The target is a bacterial helix-turn-helix domain-containing protein, with this sequence: MPDPYRIPPPEHVDDAFAAVVALRRLADRLERATVARALADGWTWERIAQALGVSRQAAHKRHARHTPPFRSRRPS

The starting design is an 84-residue minibinder: MSEEDAELAEELMSALERLFLSGVISAEGLDEIMSLVAGMLTEEARLVADEEERRSAEELREEIERSYREFMRRADEAERRARQ

Co-folded model of the target and the binder:
Amino acid sequence: MPDPYRIPPPEHVDDAFAAVVALRRLADRLERATVARALADGWTWERIAQALGVSRQAAHKRHARHTPPFRSRRPS
Amino acid sequence: MSEEDAELAEELMSALERLFLSGVISAEGLDEIMSLVAGMLTEEARLVADEEERRSAEELREEIERSYREFMRRADEAERRARQ
């Protein structure tokens, strides 16, 4: 069991997680704006995914919230 | 500024301020984080086409920068008083 003087107080860990969550929300805002601009400039989902370092499916799932191309396809 | 954006600014700044006061983040580290945050919101405002979204990003950046400057002003005053 760690010595209390050798571990950060609990509020430091909570504060660090709060900072991480807030910074992720800011990064998500920028990513969303960047993806929207790239689409307007004629980028494909493949090119966007490469720039983001994720799969094409992950990029589309993350940013195609209103389900345009993939959700409009009918299964048969 | 939306309620959601105001909550984001408050949550970010409160967490960073406590991390700074506790010594987890240095003053240089805090300044670097604040520069990055301001840059991210500036770039968002440049990229968005919608005027309301652009203004929202600008207002959020302004509020975060204002909060940072006020925090550092109070921290400097507290340090001066402690040296007396």

The site is a helical stretch of the target from H12 to R37. Its alanines, together with L23, L26 and L30, form a nonpolar strip bordered by the charged D15, R25 and R29. The binder's first helix covers the part nearer target H12, and its second helix reaches toward target R37. All structures and binding changes here come from computation, and none has been observed experimentally.

What happens in round 1, when the binder takes L8->A and L47->V?

Result: A large predicted loss. Binder L8 lies against target A22, R25 and L26, and binder L47 against target A33, T34 and R37. With both shortened, the model cannot place the binder reliably. Reduced nonpolar contact is a plausible cause, though the two mutations cannot be judged separately.

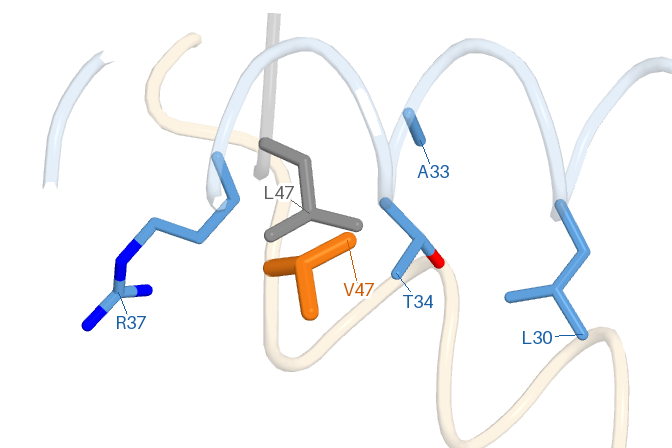
L47->V near target L30, A33, T34 and R37, with the old side chain in gray, the new one in orange and target residues in blue. In every panel, a dashed line is a polar contact in that particular model; the text counts only contacts that most of the models share.

How does L41->R, in the binder's second helix, fare in round 2?

Result: Predicted binding falls steeply. Binder L41 rests on target L26, whereas the arginine variant has no dependable bound position. A long, charged side chain probably suits this nonpolar spot poorly.

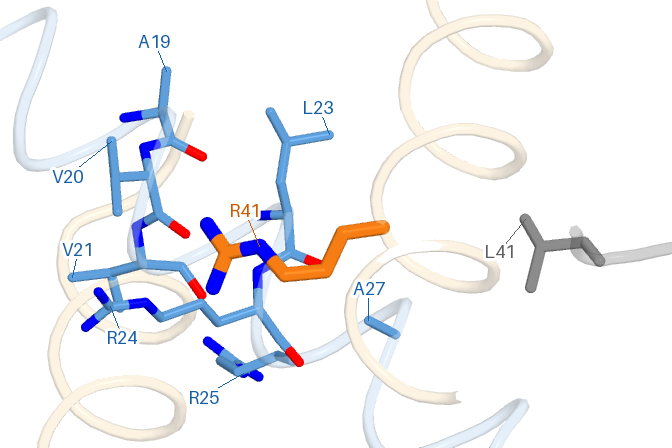
L41->R, with the variant laid onto the earlier design's pose, shown with target residues including L23, R24 and R25.

What does L41->F do in round 3?

Result: This too is a large predicted loss, with the binder's placement uncertain. Phenylalanine is nonpolar like leucine, but bulkier and flat. The spot beside target L26 therefore seems to require leucine's size and shape as well as its oily character.

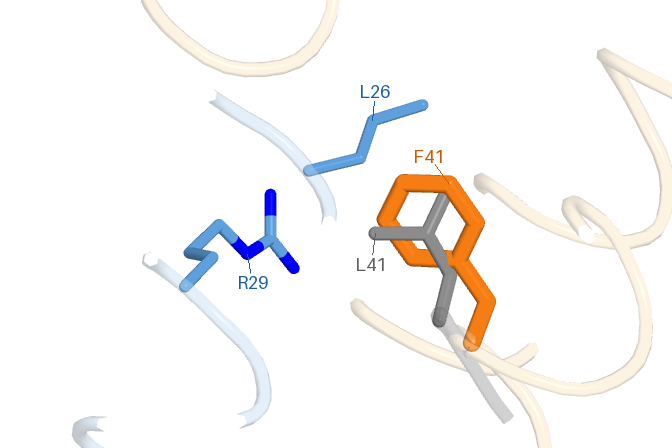
L41->F beside target L26 and R29.

What comes of D5->Q and E43->N in round 4?

Result: The pair brings a predicted loss. Binder D5 forms a salt bridge with target R29, which the neutral glutamine only grazes. Binder E43 lies along target L30, which the shorter asparagine hardly reaches. Either weakened contact could be responsible.

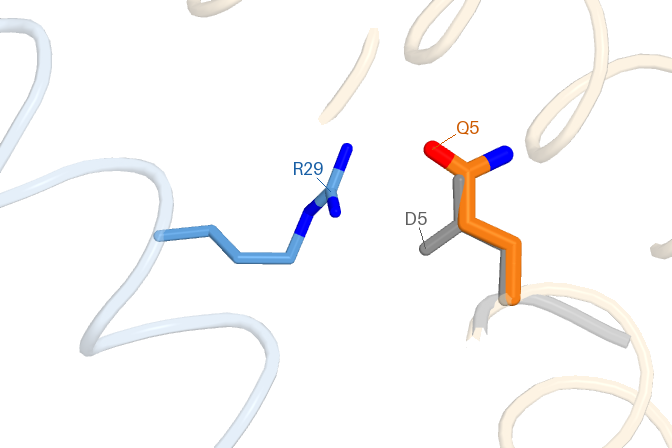
D5->Q near target R29, with the old binder laid onto the new pose.

Round 5 tries V24->A, in the loop after the binder's first helix. What follows?

Result: A predicted gain, and A24 is carried forward. The valine sits against target H12, while the alanine makes no lasting contact with the target in this model. The contacts do not explain the gain, though a smaller side chain may let the loop settle more easily.

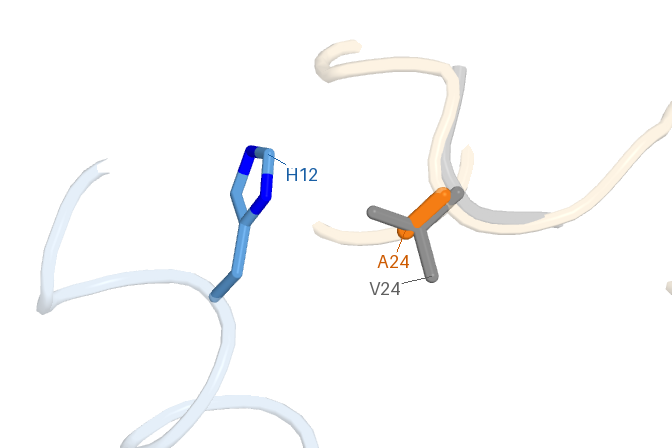
V24->A next to target H12.

How does the best design so far respond to D5->Y and L60->Y in round 6?

Result: It suffers a large predicted loss, and no trustworthy complex emerges. Tyrosine at binder position 5 lacks the charge that pairs with target R29. Binder L60, in the third helix, only brushes target L26 and R29, but a ring there might crowd its neighbors. Their separate effects are unknown.

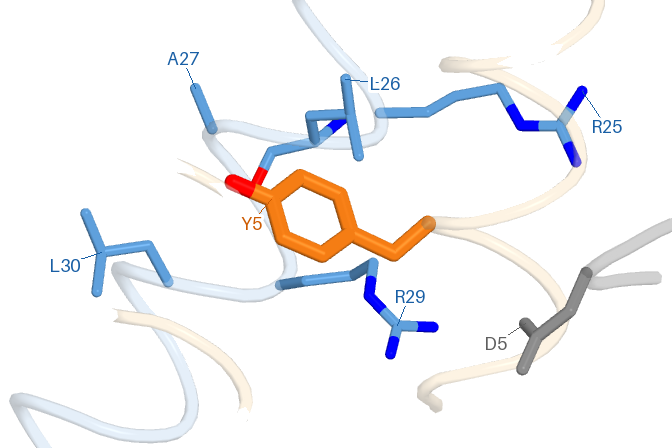
D5->Y, with the variant laid onto the earlier design's pose, near target R25, L26, A27, R29 and L30.

What is the effect of L47->Y in round 7?

Result: The predicted loss is large. The leucine spans target A33, T34 and R37, but the tyrosine keeps only R37, and binder E43 also loses its contact with target L30. The ring may fit this shallow surface badly enough to shift the end of the second helix.

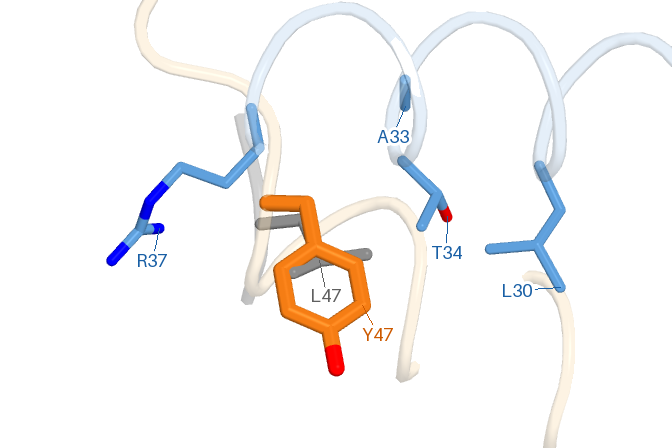
L47->Y with target L30, A33, T34 and R37.

Where do A15->P and D76->R take the design in round 8?

Result: To a predicted gain, so both mutations stay. Binder A15 touches target A18 and A19, and the proline adds target D15. Binder L12 gains target L26 and binder L16 gains target A19, while binder L19 loses target A16. Proline often bends a helix, and may reseat this one favorably. Binder position 76 has no steady hold on the target before or after, but its change of charge could still contribute.

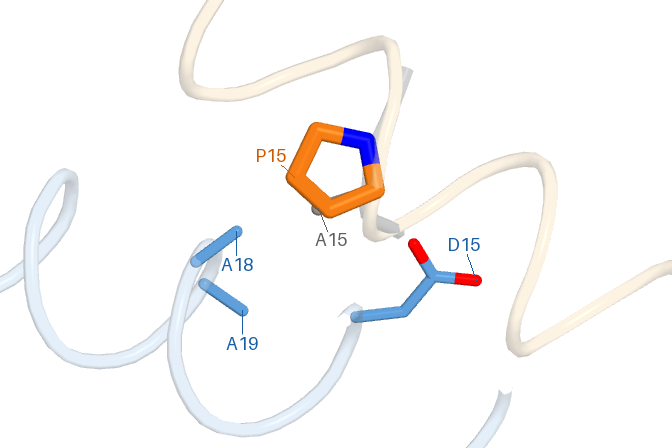
A15->P against target D15, A18 and A19.

And A57->P, in the binder's third helix, in round 9?

Result: The model gives a large predicted loss and cannot settle on a bound arrangement. Binder A57 makes only glancing contact with target R29, so there is little direct contact to lose. Proline cannot donate a backbone hydrogen bond, and here it may distort a helix that supports the binding face.

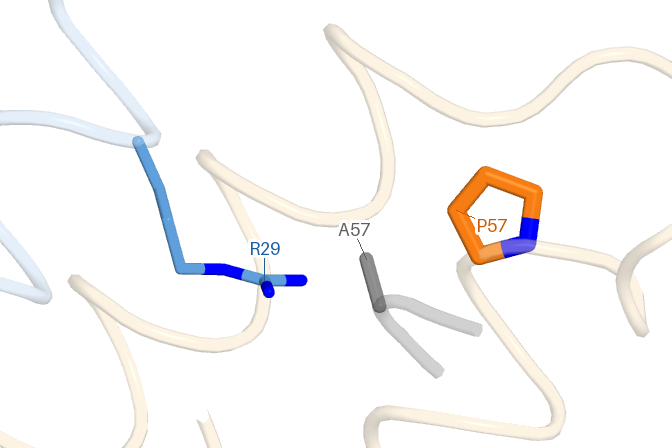
A57->P near target R29, with the variant laid onto the earlier design's pose.

What do E11->D and E43->L bring in round 10?

Result: Together they give a predicted gain and join the best design so far. The shorter aspartate at binder position 11 preserves the salt bridge to target R25. Leucine at binder position 43 meets target L30 as the glutamate does, but offers a wholly nonpolar surface. That better match may explain the gain, although neither mutation is tested alone. Binder L47 gives up its contact with target A33.

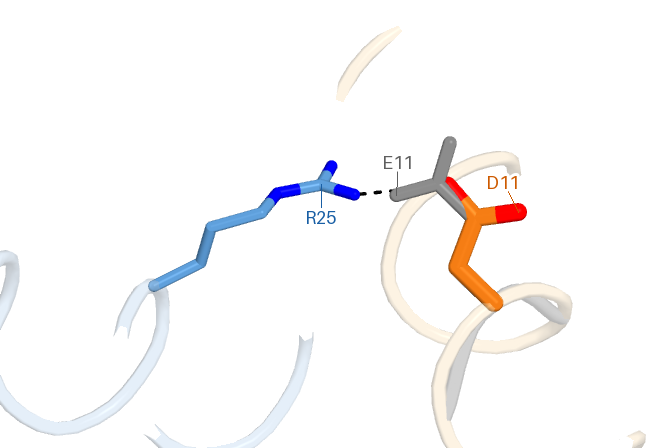
E11->D beside target R25, with the old binder laid onto the new pose.

Round 11 pairs S35->A with E58->I. How does the design respond?

Result: Predicted binding is essentially unchanged, and neither mutation is kept. These positions, in the binder's second and third helices, have no consistent target contact with either the old or the new side chains, which fits the neutral outcome.

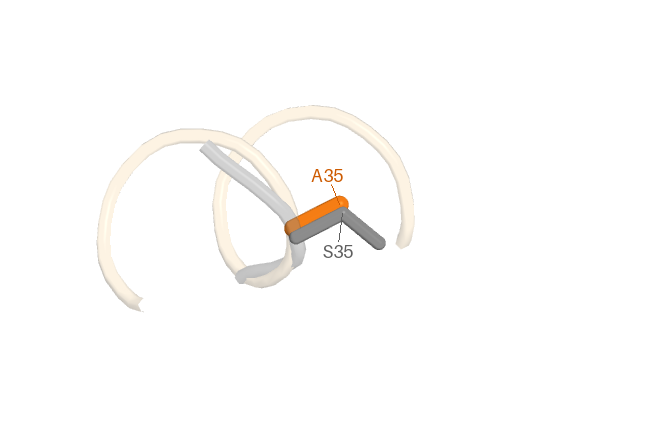
S35->A, with no target residue close enough to be drawn.

What happens with L19->F in round 12?

Result: A predicted loss follows. Binder L19 now lies against target H12 and D15, whereas phenylalanine touches target D15 and A16. Binder P15 picks up target A19, but binder A24, which reaches target H12 in the best design so far, loses that contact. The larger ring appears to draw this end of the binder away from the histidine.

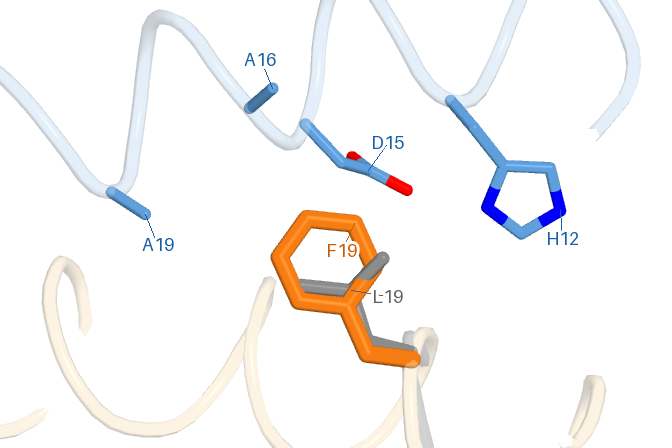
L19->F among target H12, D15, A16 and A19, with the old binder laid onto the new pose.

How do L41->A and L60->Q fare in round 13?

Result: They produce a large predicted loss, leaving the binding position unresolved. Binder L41 at this stage contacts target L26 and R29, and binder L60 lightly touches both. Alanine would leave a gap, and glutamine adds polarity nearby. This agrees with a need for leucine at position 41, though the second mutation may share the blame.

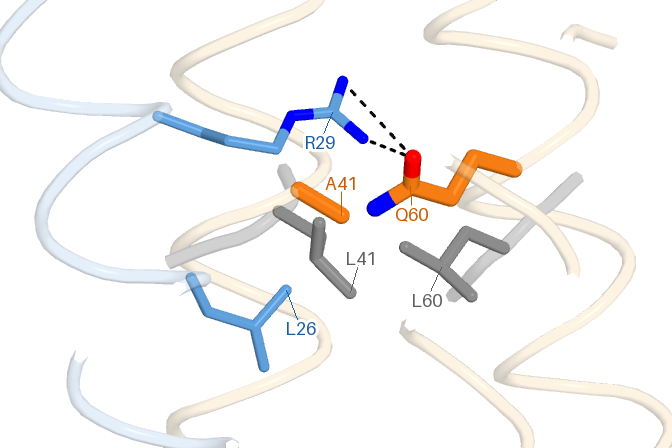
L41->A and L60->Q near target L26 and R29.

What about the binder mutations A27->K and A49->S in round 14?

Result: There is no appreciable predicted change, so the best design so far stands. Binder position 27 is in the second helix and position 49 in the loop after it. Neither engages the target steadily before or after, which probably explains why the added charge and polarity are tolerated.

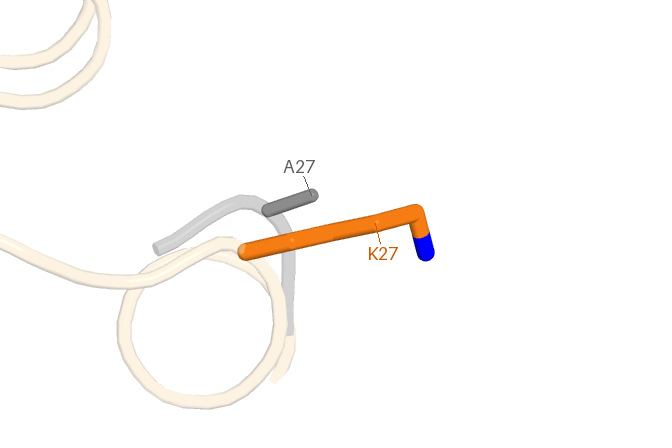
A27->K in the binder, with no target residue near enough to be drawn.

What do E7->Y and L12->W do in round 15?

Result: The pair causes a large predicted loss, and the model finds no convincing way to seat the binder. Binder E7 only skims target R25, but binder L12 nestles against target A22, L23 and L26. Tryptophan is probably too bulky there, although removing an acid near the arginine may also matter.

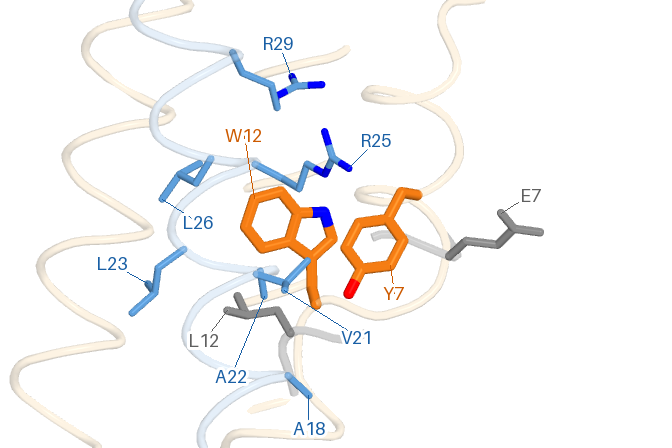
L12->W and E7->Y, with target residues including A22, L23, R25 and L26.

Round 16 introduces L43->H and R46->K. What is the outcome?

Result: The model returns a predicted loss. Binder L43 sits firmly on target L30, while the more polar histidine scarcely meets it. At binder position 46, arginine and lysine both just graze target R37. The weakened contact with L30 is the likelier cause, though the mutations are not separated.

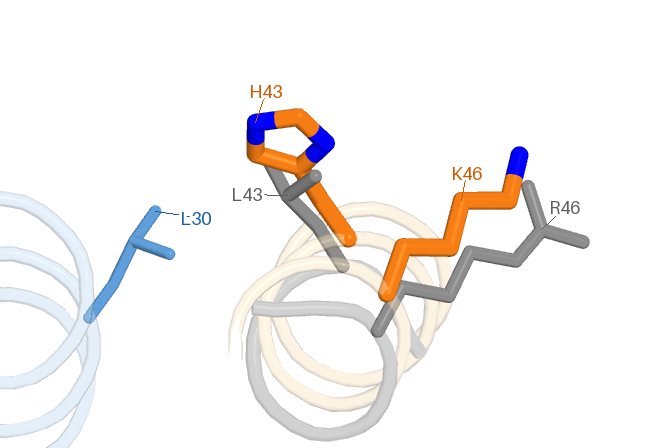
L43->H beside target L30, in the variant that also carries R46->K.

The best design overall comes from round 10 and carries E11->D, A15->P, V24->A, E43->L and D76->R. It shows a large predicted gain over the start, and its interface is modelled with confidence.

Its sequence is: MSEEDAELAEDLMSPLERLFLSGAISAEGLDEIMSLVAGMLTLEARLVADEEERRSAEELREEIERSYREFMRRAREAERRARQ

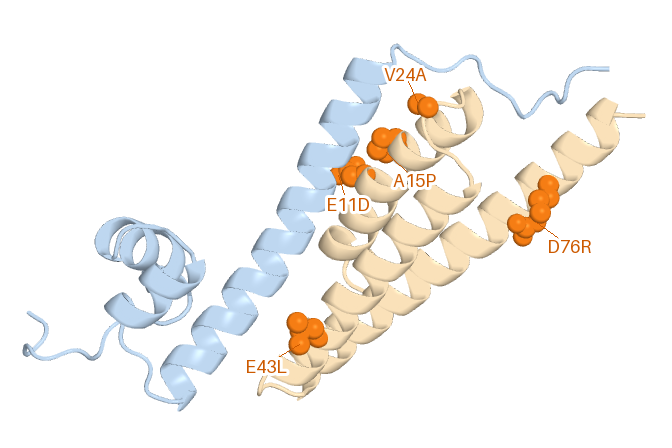
The whole final complex, with the target in pale blue, the binder in pale orange and the side chains that differ from the start as orange spheres.

What does this target want from a binder?

The predictions favor aliphatic side chains along the nonpolar strip. Binder L8, L12, V37, M40 and L41 surround target L26, binder M40 and L43 cover target L30, and binder L47 meets target T34 and R37. Leucine at position 41 has the firmest support, since every replacement tried comes with a large predicted loss.

Along the edges, the favored design pairs opposite charges: binder D5 and E44 with target R29, binder D11 with target R25, and binder R18 with target D15. Compact residues seem to suit the end near target H12. There, binder P15 lies on target D15 and A18, binder L19 and A24 touch the histidine, and binder S22 forms a hydrogen bond to it.

The predictions argue against aromatic rings at binder positions 19, 41 and 47, a positive charge at 41, and proline at 57. With less certainty, because the mutations come in pairs, they also disfavor tryptophan at 12, shorter side chains at 8 and 47, asparagine or histidine at 43, and removing the acid at 5.